Engineer: What is the target?

Analyst: A bacterial helix-turn-helix transcriptional regulator, possibly just one domain of it. The site is mostly helical, with aromatic and aliphatic side chains set among acidic ones.

Engineer: The target sequence is: MARINAKALHEQAMRDDPEYRREYEALEEEYNLVEAMLDARQQAGLTQAQVAERMGVKQPVVAKMEGGKSNVSLDTLKRYAKATGTKIKVEFTRV

The starting nanobody, numbered sequentially rather than by an antibody scheme, is: DVQLQASGGGSVQAGGSLRLSCVASQNISSFNGLGWYRQVPGSQRERVALIYGGGLLYAGSVEGRFTISRDNAKNSIYLQMNNLKPEDSAVYYCRAMGDNFYWGQGTQVTVSS

This is the structural model for those sequences.
């Protein structure tokens, strides 16, 4: 579980604590994916159950993907994108 | 159906402070994410601050100046905005993420030079 400092010391921890920085960035990356998935489904006007049907899976599978704790394979993510009428675009940014 | 009511916006001089509040119609502990977004006319909404996964995430442009917090007893989330800059002027929205996501109505923040 990522640890996030709620106080004004966040900037210092990002500079000075590599474990804190790694956890923060991992949490941010996880949320970015979850948000993109939820936005894609909402823009398509679909429920989790409707996406699951299009993917050929049970609704709890979609709920777990959208909850962010799932280790989603690229193939599964492509199927989610197809079910919501979207395509995946991936960028690696220099750190 | 989840309702979110944001308030606390207003006009302030650069360097000033404001505190935004967002009250939910149901228990906020049931949401996976709670956050503040902002939108300048003609642009997409951008994420400002987020409570997610037991942690707090901030946009780089507000880091160190803004603080998101929650009060489960009052079903409320807050955004404390310090050292405000003209580029912080926007309509601010709260957002809750559960099995779907929900938006509050916006509250205007205007920061004058």

Analyst: Every structure and change in binding here comes from computation, not measurement. Each mutant is compared with the parent, the best design so far.

Engineer: What do Gly54Phe and Leu57Gln do in the binder's CDR2?

Analyst: Predicted affinity falls sharply. Phe54 finds target Tyr31, Gly68 and Lys69, but the binder shifts. Leu57 lay against target Tyr24, Leu27 and Glu28, whereas polar Gln57 meets only Tyr31, so lost hydrophobic packing may contribute.

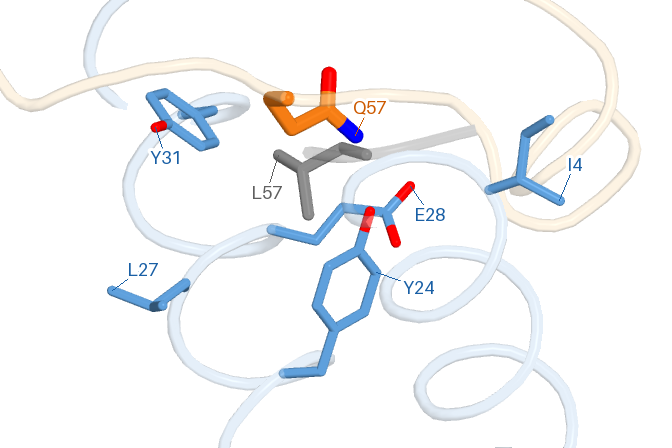
Leu57Gln near target Tyr24, Leu27 and Tyr31, with the old side chain gray, the new orange and target residues blue. In every panel, a dashed line is a polar contact in that particular model; some don't hold up in repeat predictions, and the text doesn't count them.

Engineer: And Leu56Asp with Arg95Ile in CDR3?

Analyst: Predicted affinity is far lower, and no reliable binding pose emerges. Leu56 only grazed target Tyr24, but Arg95 formed salt bridges with target Glu35 and Asp39. Removing a positive charge and adding a negative one plausibly suits this acidic surface poorly.

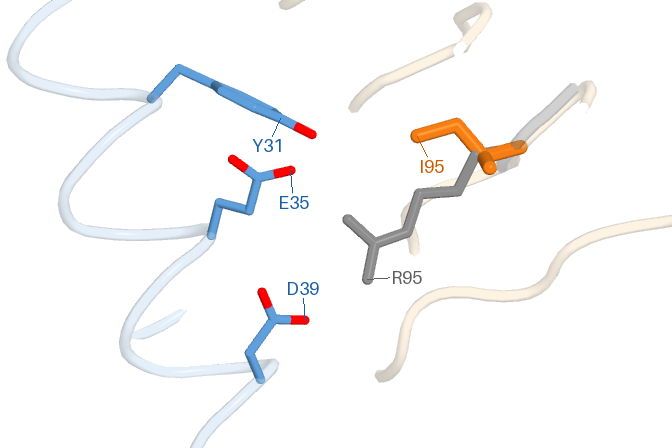
Arg95Ile on the parent's pose, beside target Tyr31, Glu35 and Asp39.

Engineer: What about Asn100Gln and Phe101Arg in CDR3?

Analyst: Predicted affinity falls steeply, leaving the binder's placement uncertain. Asn100 hardly reached target Arg41, while Phe101 covered target Leu38 and Asp39. A charged arginine may be a poor cover for that leucine.

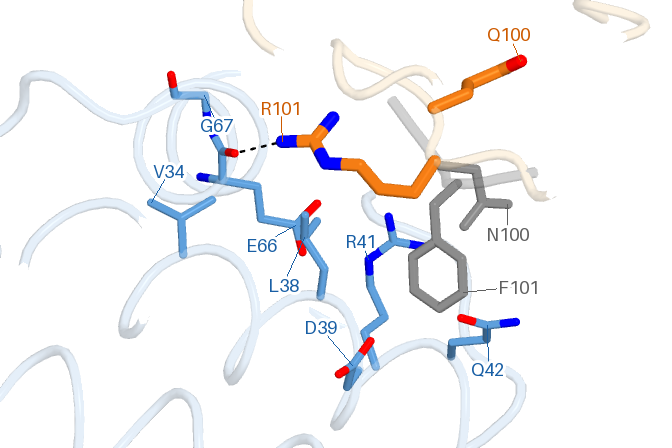
Phe101Arg and Asn100Gln near target Leu38, Asp39 and Arg41.

Engineer: Leu50Val in CDR2 with Phe101Leu?

Analyst: Predicted affinity rises, and this mutant becomes the parent. Val50 still rests on target Tyr31. Leu101 keeps target Leu38 and Asp39, and its backbone adds a hydrogen bond to Gln42. Binder Arg95 also gains a hydrogen bond to Tyr31. Smaller hydrophobic side chains may let the surfaces settle together.

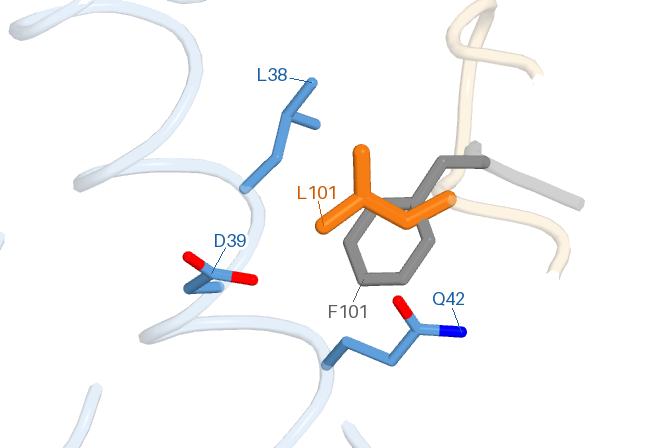
Phe101Leu beside target Leu38, Asp39 and Gln42.

Engineer: How do Gly55Ser and Leu57Tyr fare?

Analyst: Predicted affinity is higher, so both carry forward. Ser55 packs against target Tyr24, where glycine offered little. Tyr57 lies across target Tyr24, Leu27 and Glu28 and, unlike leucine, hydrogen-bonds to the Tyr24 backbone. A broad ring with a polar tip seems suited to this patch, though the credit cannot be divided.

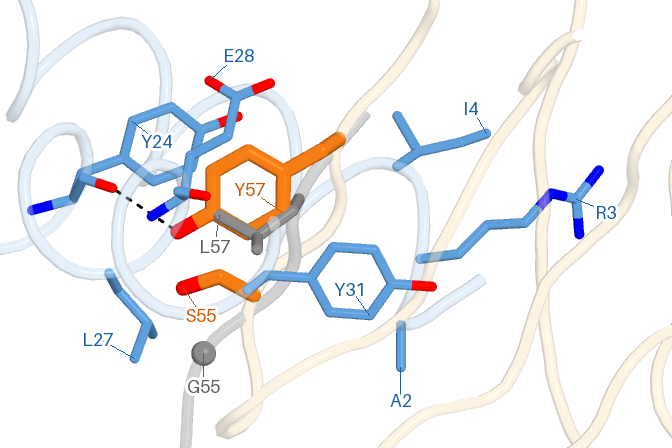
Leu57Tyr and Gly55Ser near target Tyr24, Leu27 and Glu28.

Engineer: Tyr52Trp, Tyr57His and Leu101Thr?

Analyst: There is a large fall in predicted affinity, and the binder moves. Tyr52 packed against target Leu27, Glu30 and Tyr31 and hydrogen-bonded to Glu30; bulkier Trp52 meets Tyr31 and Val34 instead. His57 trades the bond to target Tyr24 for one to Glu28, and Thr101 leaves target Leu38. Any of these could be costly.

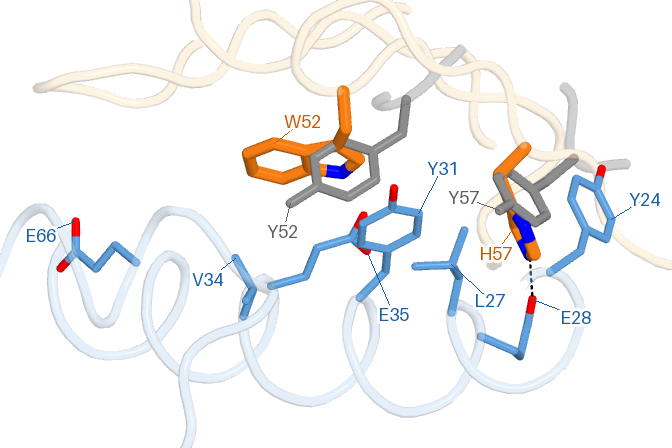
Tyr52Trp and Tyr57His near target Tyr24, Leu27, Glu28 and Tyr31.

Engineer: Tyr52Phe, Leu56Ile and Asn100His?

Analyst: Predicted affinity falls. Phe52 preserves the packing but lacks the hydroxyl that bonded to target Glu30, the likeliest cause. Ile56 retains its backbone bond to target Tyr24, and His100 picks up target Gln42.

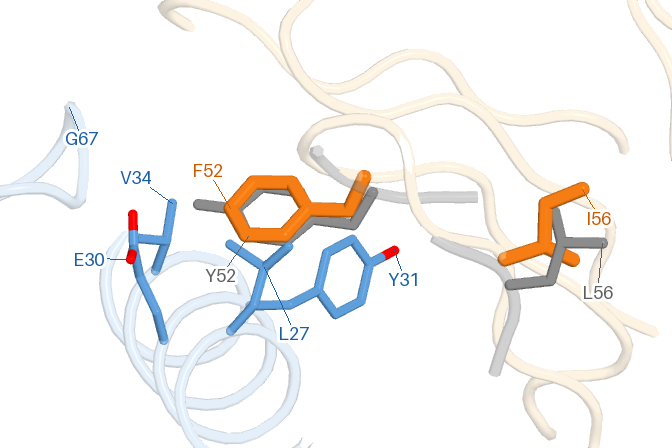
Tyr52Phe and Leu56Ile, with target Leu27, Glu30 and Tyr31.

Engineer: What happens with Val50Met, Tyr52His and Gly53Phe?

Analyst: Predicted affinity is much lower. Met50 stays on target Tyr31, but His52 loses Leu27 and Glu30, while Phe53 reaches target Gly67. The pose changes, perhaps because added bulk displaces a loop less firmly held at position 52.

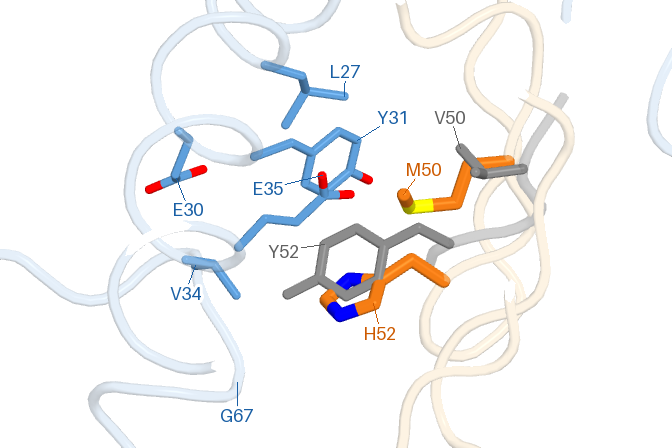
Tyr52His and Val50Met near target Leu27, Glu30 and Tyr31.

Engineer: Tyr57Asn with Asp99Lys?

Analyst: Predicted affinity falls a long way. Asn57 hydrogen-bonds to target Glu28 but gives up the ring's packing. Lys99 keeps a backbone bond to target Arg41 and adds one to Gln48. The binder slides, taking its Tyr52 off target Leu27 and Glu30, which suggests Tyr57 helps position the loop.

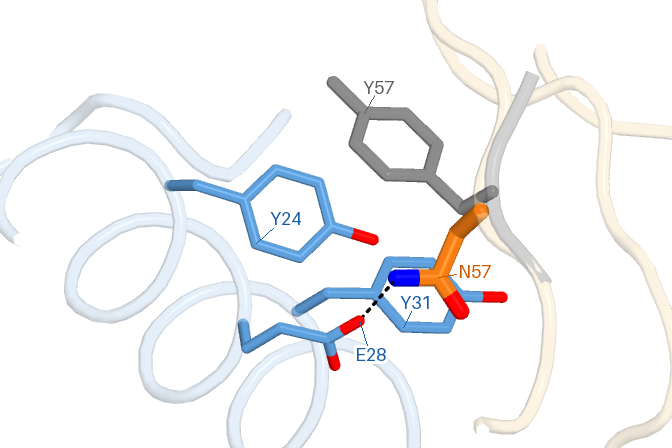
Tyr57Asn near target Tyr24, Glu28 and Tyr31, with the parent laid onto the mutant's pose.

Engineer: And Asp99Gly with Leu101Phe?

Analyst: This mutant has lower predicted affinity. The backbone bond at 99 moves from target Arg41 to Gln48. Phe101 packs against target Leu38 and Gln42 without Leu101's backbone bond. Binder Arg95 regains its salt bridge to target Asp39 but loses its bond to Tyr31. These mixed changes leave the cause unclear.

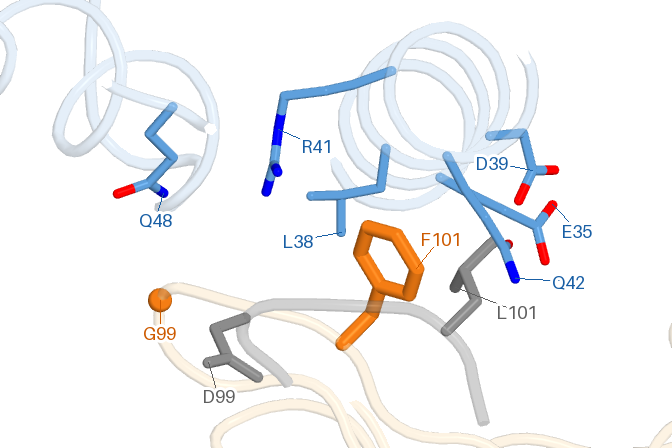
Leu101Phe and Asp99Gly near target Leu38, Arg41, Gln42 and Gln48.

Engineer: Tyr52Asn, Arg95Ser and Leu101His?

Analyst: Predicted affinity falls heavily, with no trustworthy pose. The mutations remove the ring beside target Tyr31, the charge paired with Glu35 and the aliphatic cover over Leu38. Their individual costs cannot be separated.

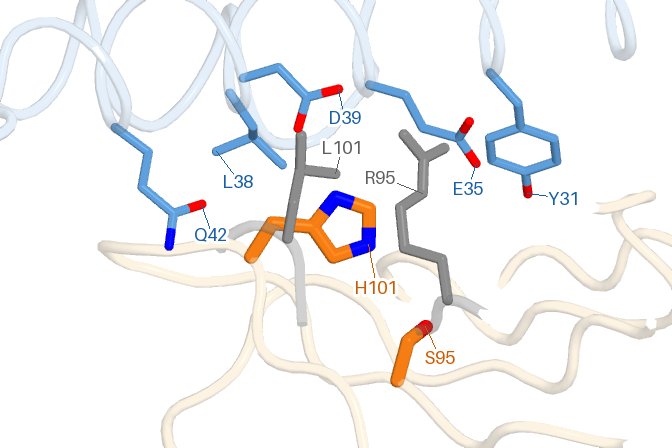
Leu101His and Arg95Ser near target Glu35, Leu38 and Asp39.

Engineer: What of Tyr57Ala and Gly98Ile?

Analyst: Predicted affinity is far lower. Ala57 still touches target Tyr24 but loses the hydrogen bond and the packing on Leu27 and Glu28, probably because it is too short. Ile98, like glycine, only skims target Leu38.

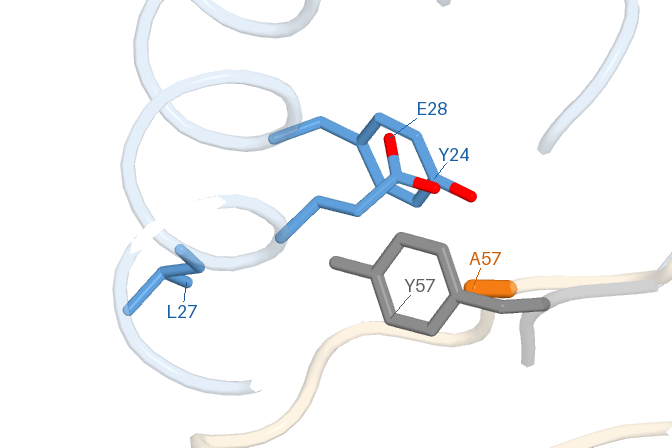
Tyr57Ala beside target Tyr24, Leu27 and Glu28.

Engineer: Val50Thr, Tyr57Gly and Leu101Pro?

Analyst: A steep fall in predicted affinity follows, and the complex cannot be modelled with confidence. Threonine brings polarity to the spot facing target Tyr31, glycine removes the ring against Tyr24, and proline may distort the backbone that bonded to Gln42.

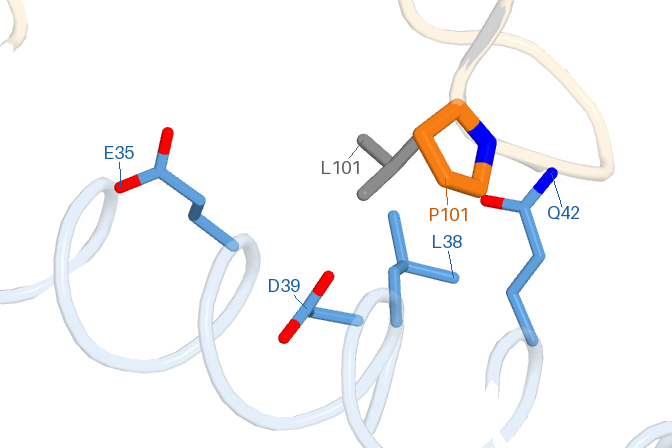
Leu101Pro on the parent's pose, near target Leu38, Asp39 and Gln42.

Engineer: Tyr52Val with Gly98Met?

Analyst: Predicted affinity falls sharply. Val52 holds target Tyr31 but loses Leu27 and Glu30, apparently lacking tyrosine's reach. Met98 merely brushes target Leu38 and Glu66.

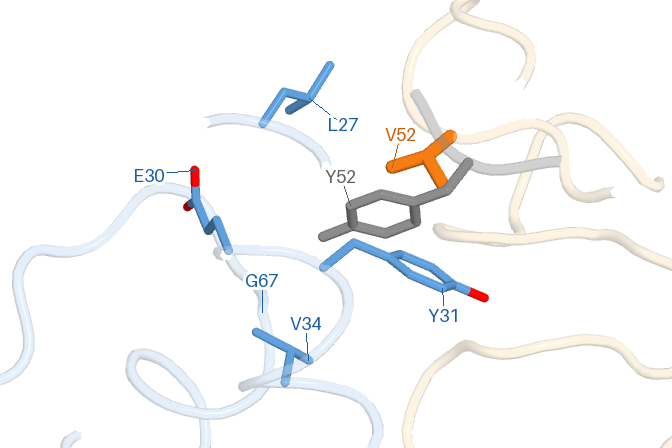
Tyr52Val beside target Leu27, Glu30 and Tyr31.

Engineer: Ser55Gly and Leu56Pro?

Analyst: Predicted affinity is lower. Gly55 gives up most of serine's contact with target Tyr24, while Pro56 keeps the backbone bond to it. Either thinner packing or altered loop geometry could be responsible.

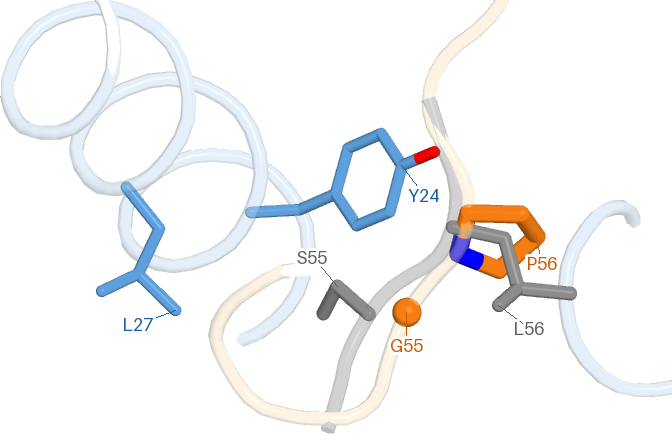
Ser55Gly and Leu56Pro near target Tyr24 and Leu27.

Engineer: How about Ser55Ile, Arg95Ser and Gly98Arg?

Analyst: Predicted affinity falls. Ile55 extends the packing from target Tyr24 to Glu23 and Leu27, but binder Leu56 loses its backbone bond. Ser95 makes no lasting contact, forfeiting the salt bridge to target Glu35, and Arg98 only grazes target Leu38. The binder can therefore still dock without Arg95, though the lost charge pair probably costs it.

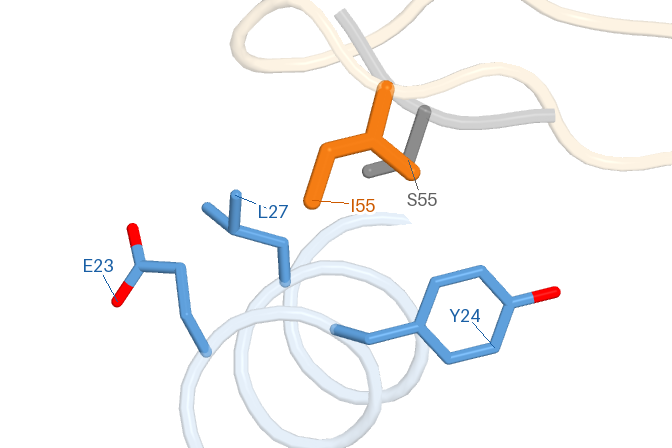
Ser55Ile beside target Glu23, Tyr24 and Leu27.

Engineer: And Gly53Lys, Met97Leu and Leu101Phe?

Analyst: Predicted affinity rises, and all are kept. Where glycine scarcely met target Leu27, Lys53 packs against it, forms a salt bridge with Glu30 and hydrogen-bonds to the Gly68 backbone. Leu97 keeps target Leu38 and exchanges Tyr31, Val34 and Glu35 for Gly67. Phe101 lies against target Leu38, Arg41 and Gln42, and binder Arg95 recovers Asp39. Lysine's charge pairing is a plausible contributor, but it is never tested alone.

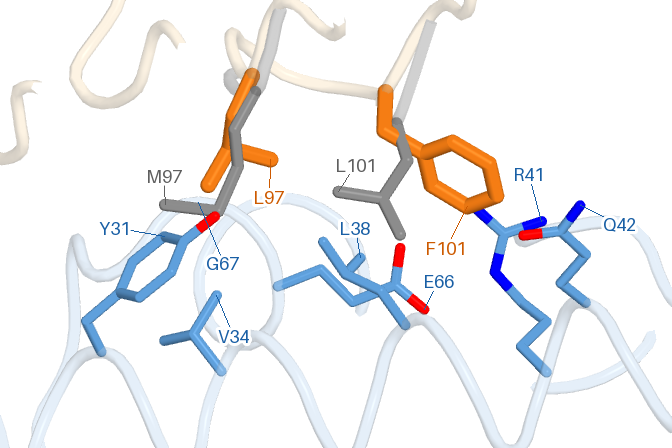
Met97Leu and Leu101Phe near target Leu38, Gln42 and Gly67, with the parent laid onto the mutant's pose.

Engineer: Which design is best overall?

Analyst: That last mutant, with a confidently modelled interface and predicted affinity far higher than at the start. It carries Leu50Val, Gly53Lys, Gly55Ser, Leu57Tyr and Met97Leu, with position 101 back at phenylalanine.

Its sequence is: DVQLQASGGGSVQAGGSLRLSCVASQNISSFNGLGWYRQVPGSQRERVAVIYKGSLYYAGSVEGRFTISRDNAKNSIYLQMNNLKPEDSAVYYCRALGDNFYWGQGTQVTVSS

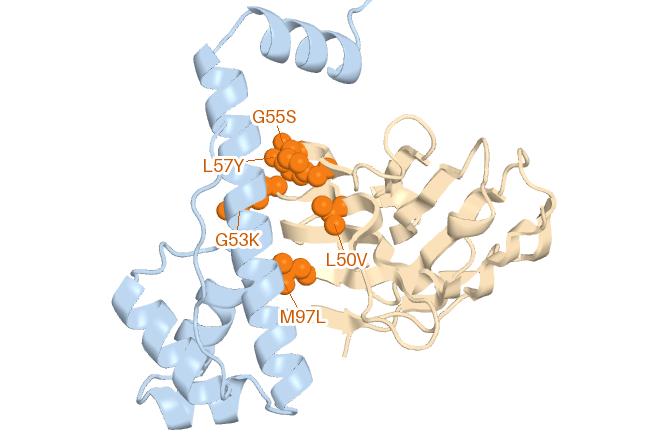
The final complex, with the target pale blue, the binder pale orange and side chains that differ from the start as orange spheres.

Engineer: So what does this target want from a binder?

Analyst: The predictions favor tyrosines at binder positions 52 and 57, packing along the target helix from Tyr24 to Tyr31 while hydrogen-bonding to Glu30 and the Tyr24 backbone. Val50 and Ser55 fill in beside them.

They also favor positive charges facing the target's acids: Lys53 at Glu30, Arg95 at Glu35 and Asp39, and the unmutated framework Arg47 at Glu28 and Glu35. Target Leu38 suits hydrophobic partners, with leucine at binder position 97 and phenylalanine or leucine at 101.

Since the mutations all come in combinations, the warnings are inferences: avoid replacing either tyrosine, removing Arg95's charge, or putting a polar residue or proline at 101. Enlarging Gly98 adds no firm contact and shows no predicted benefit.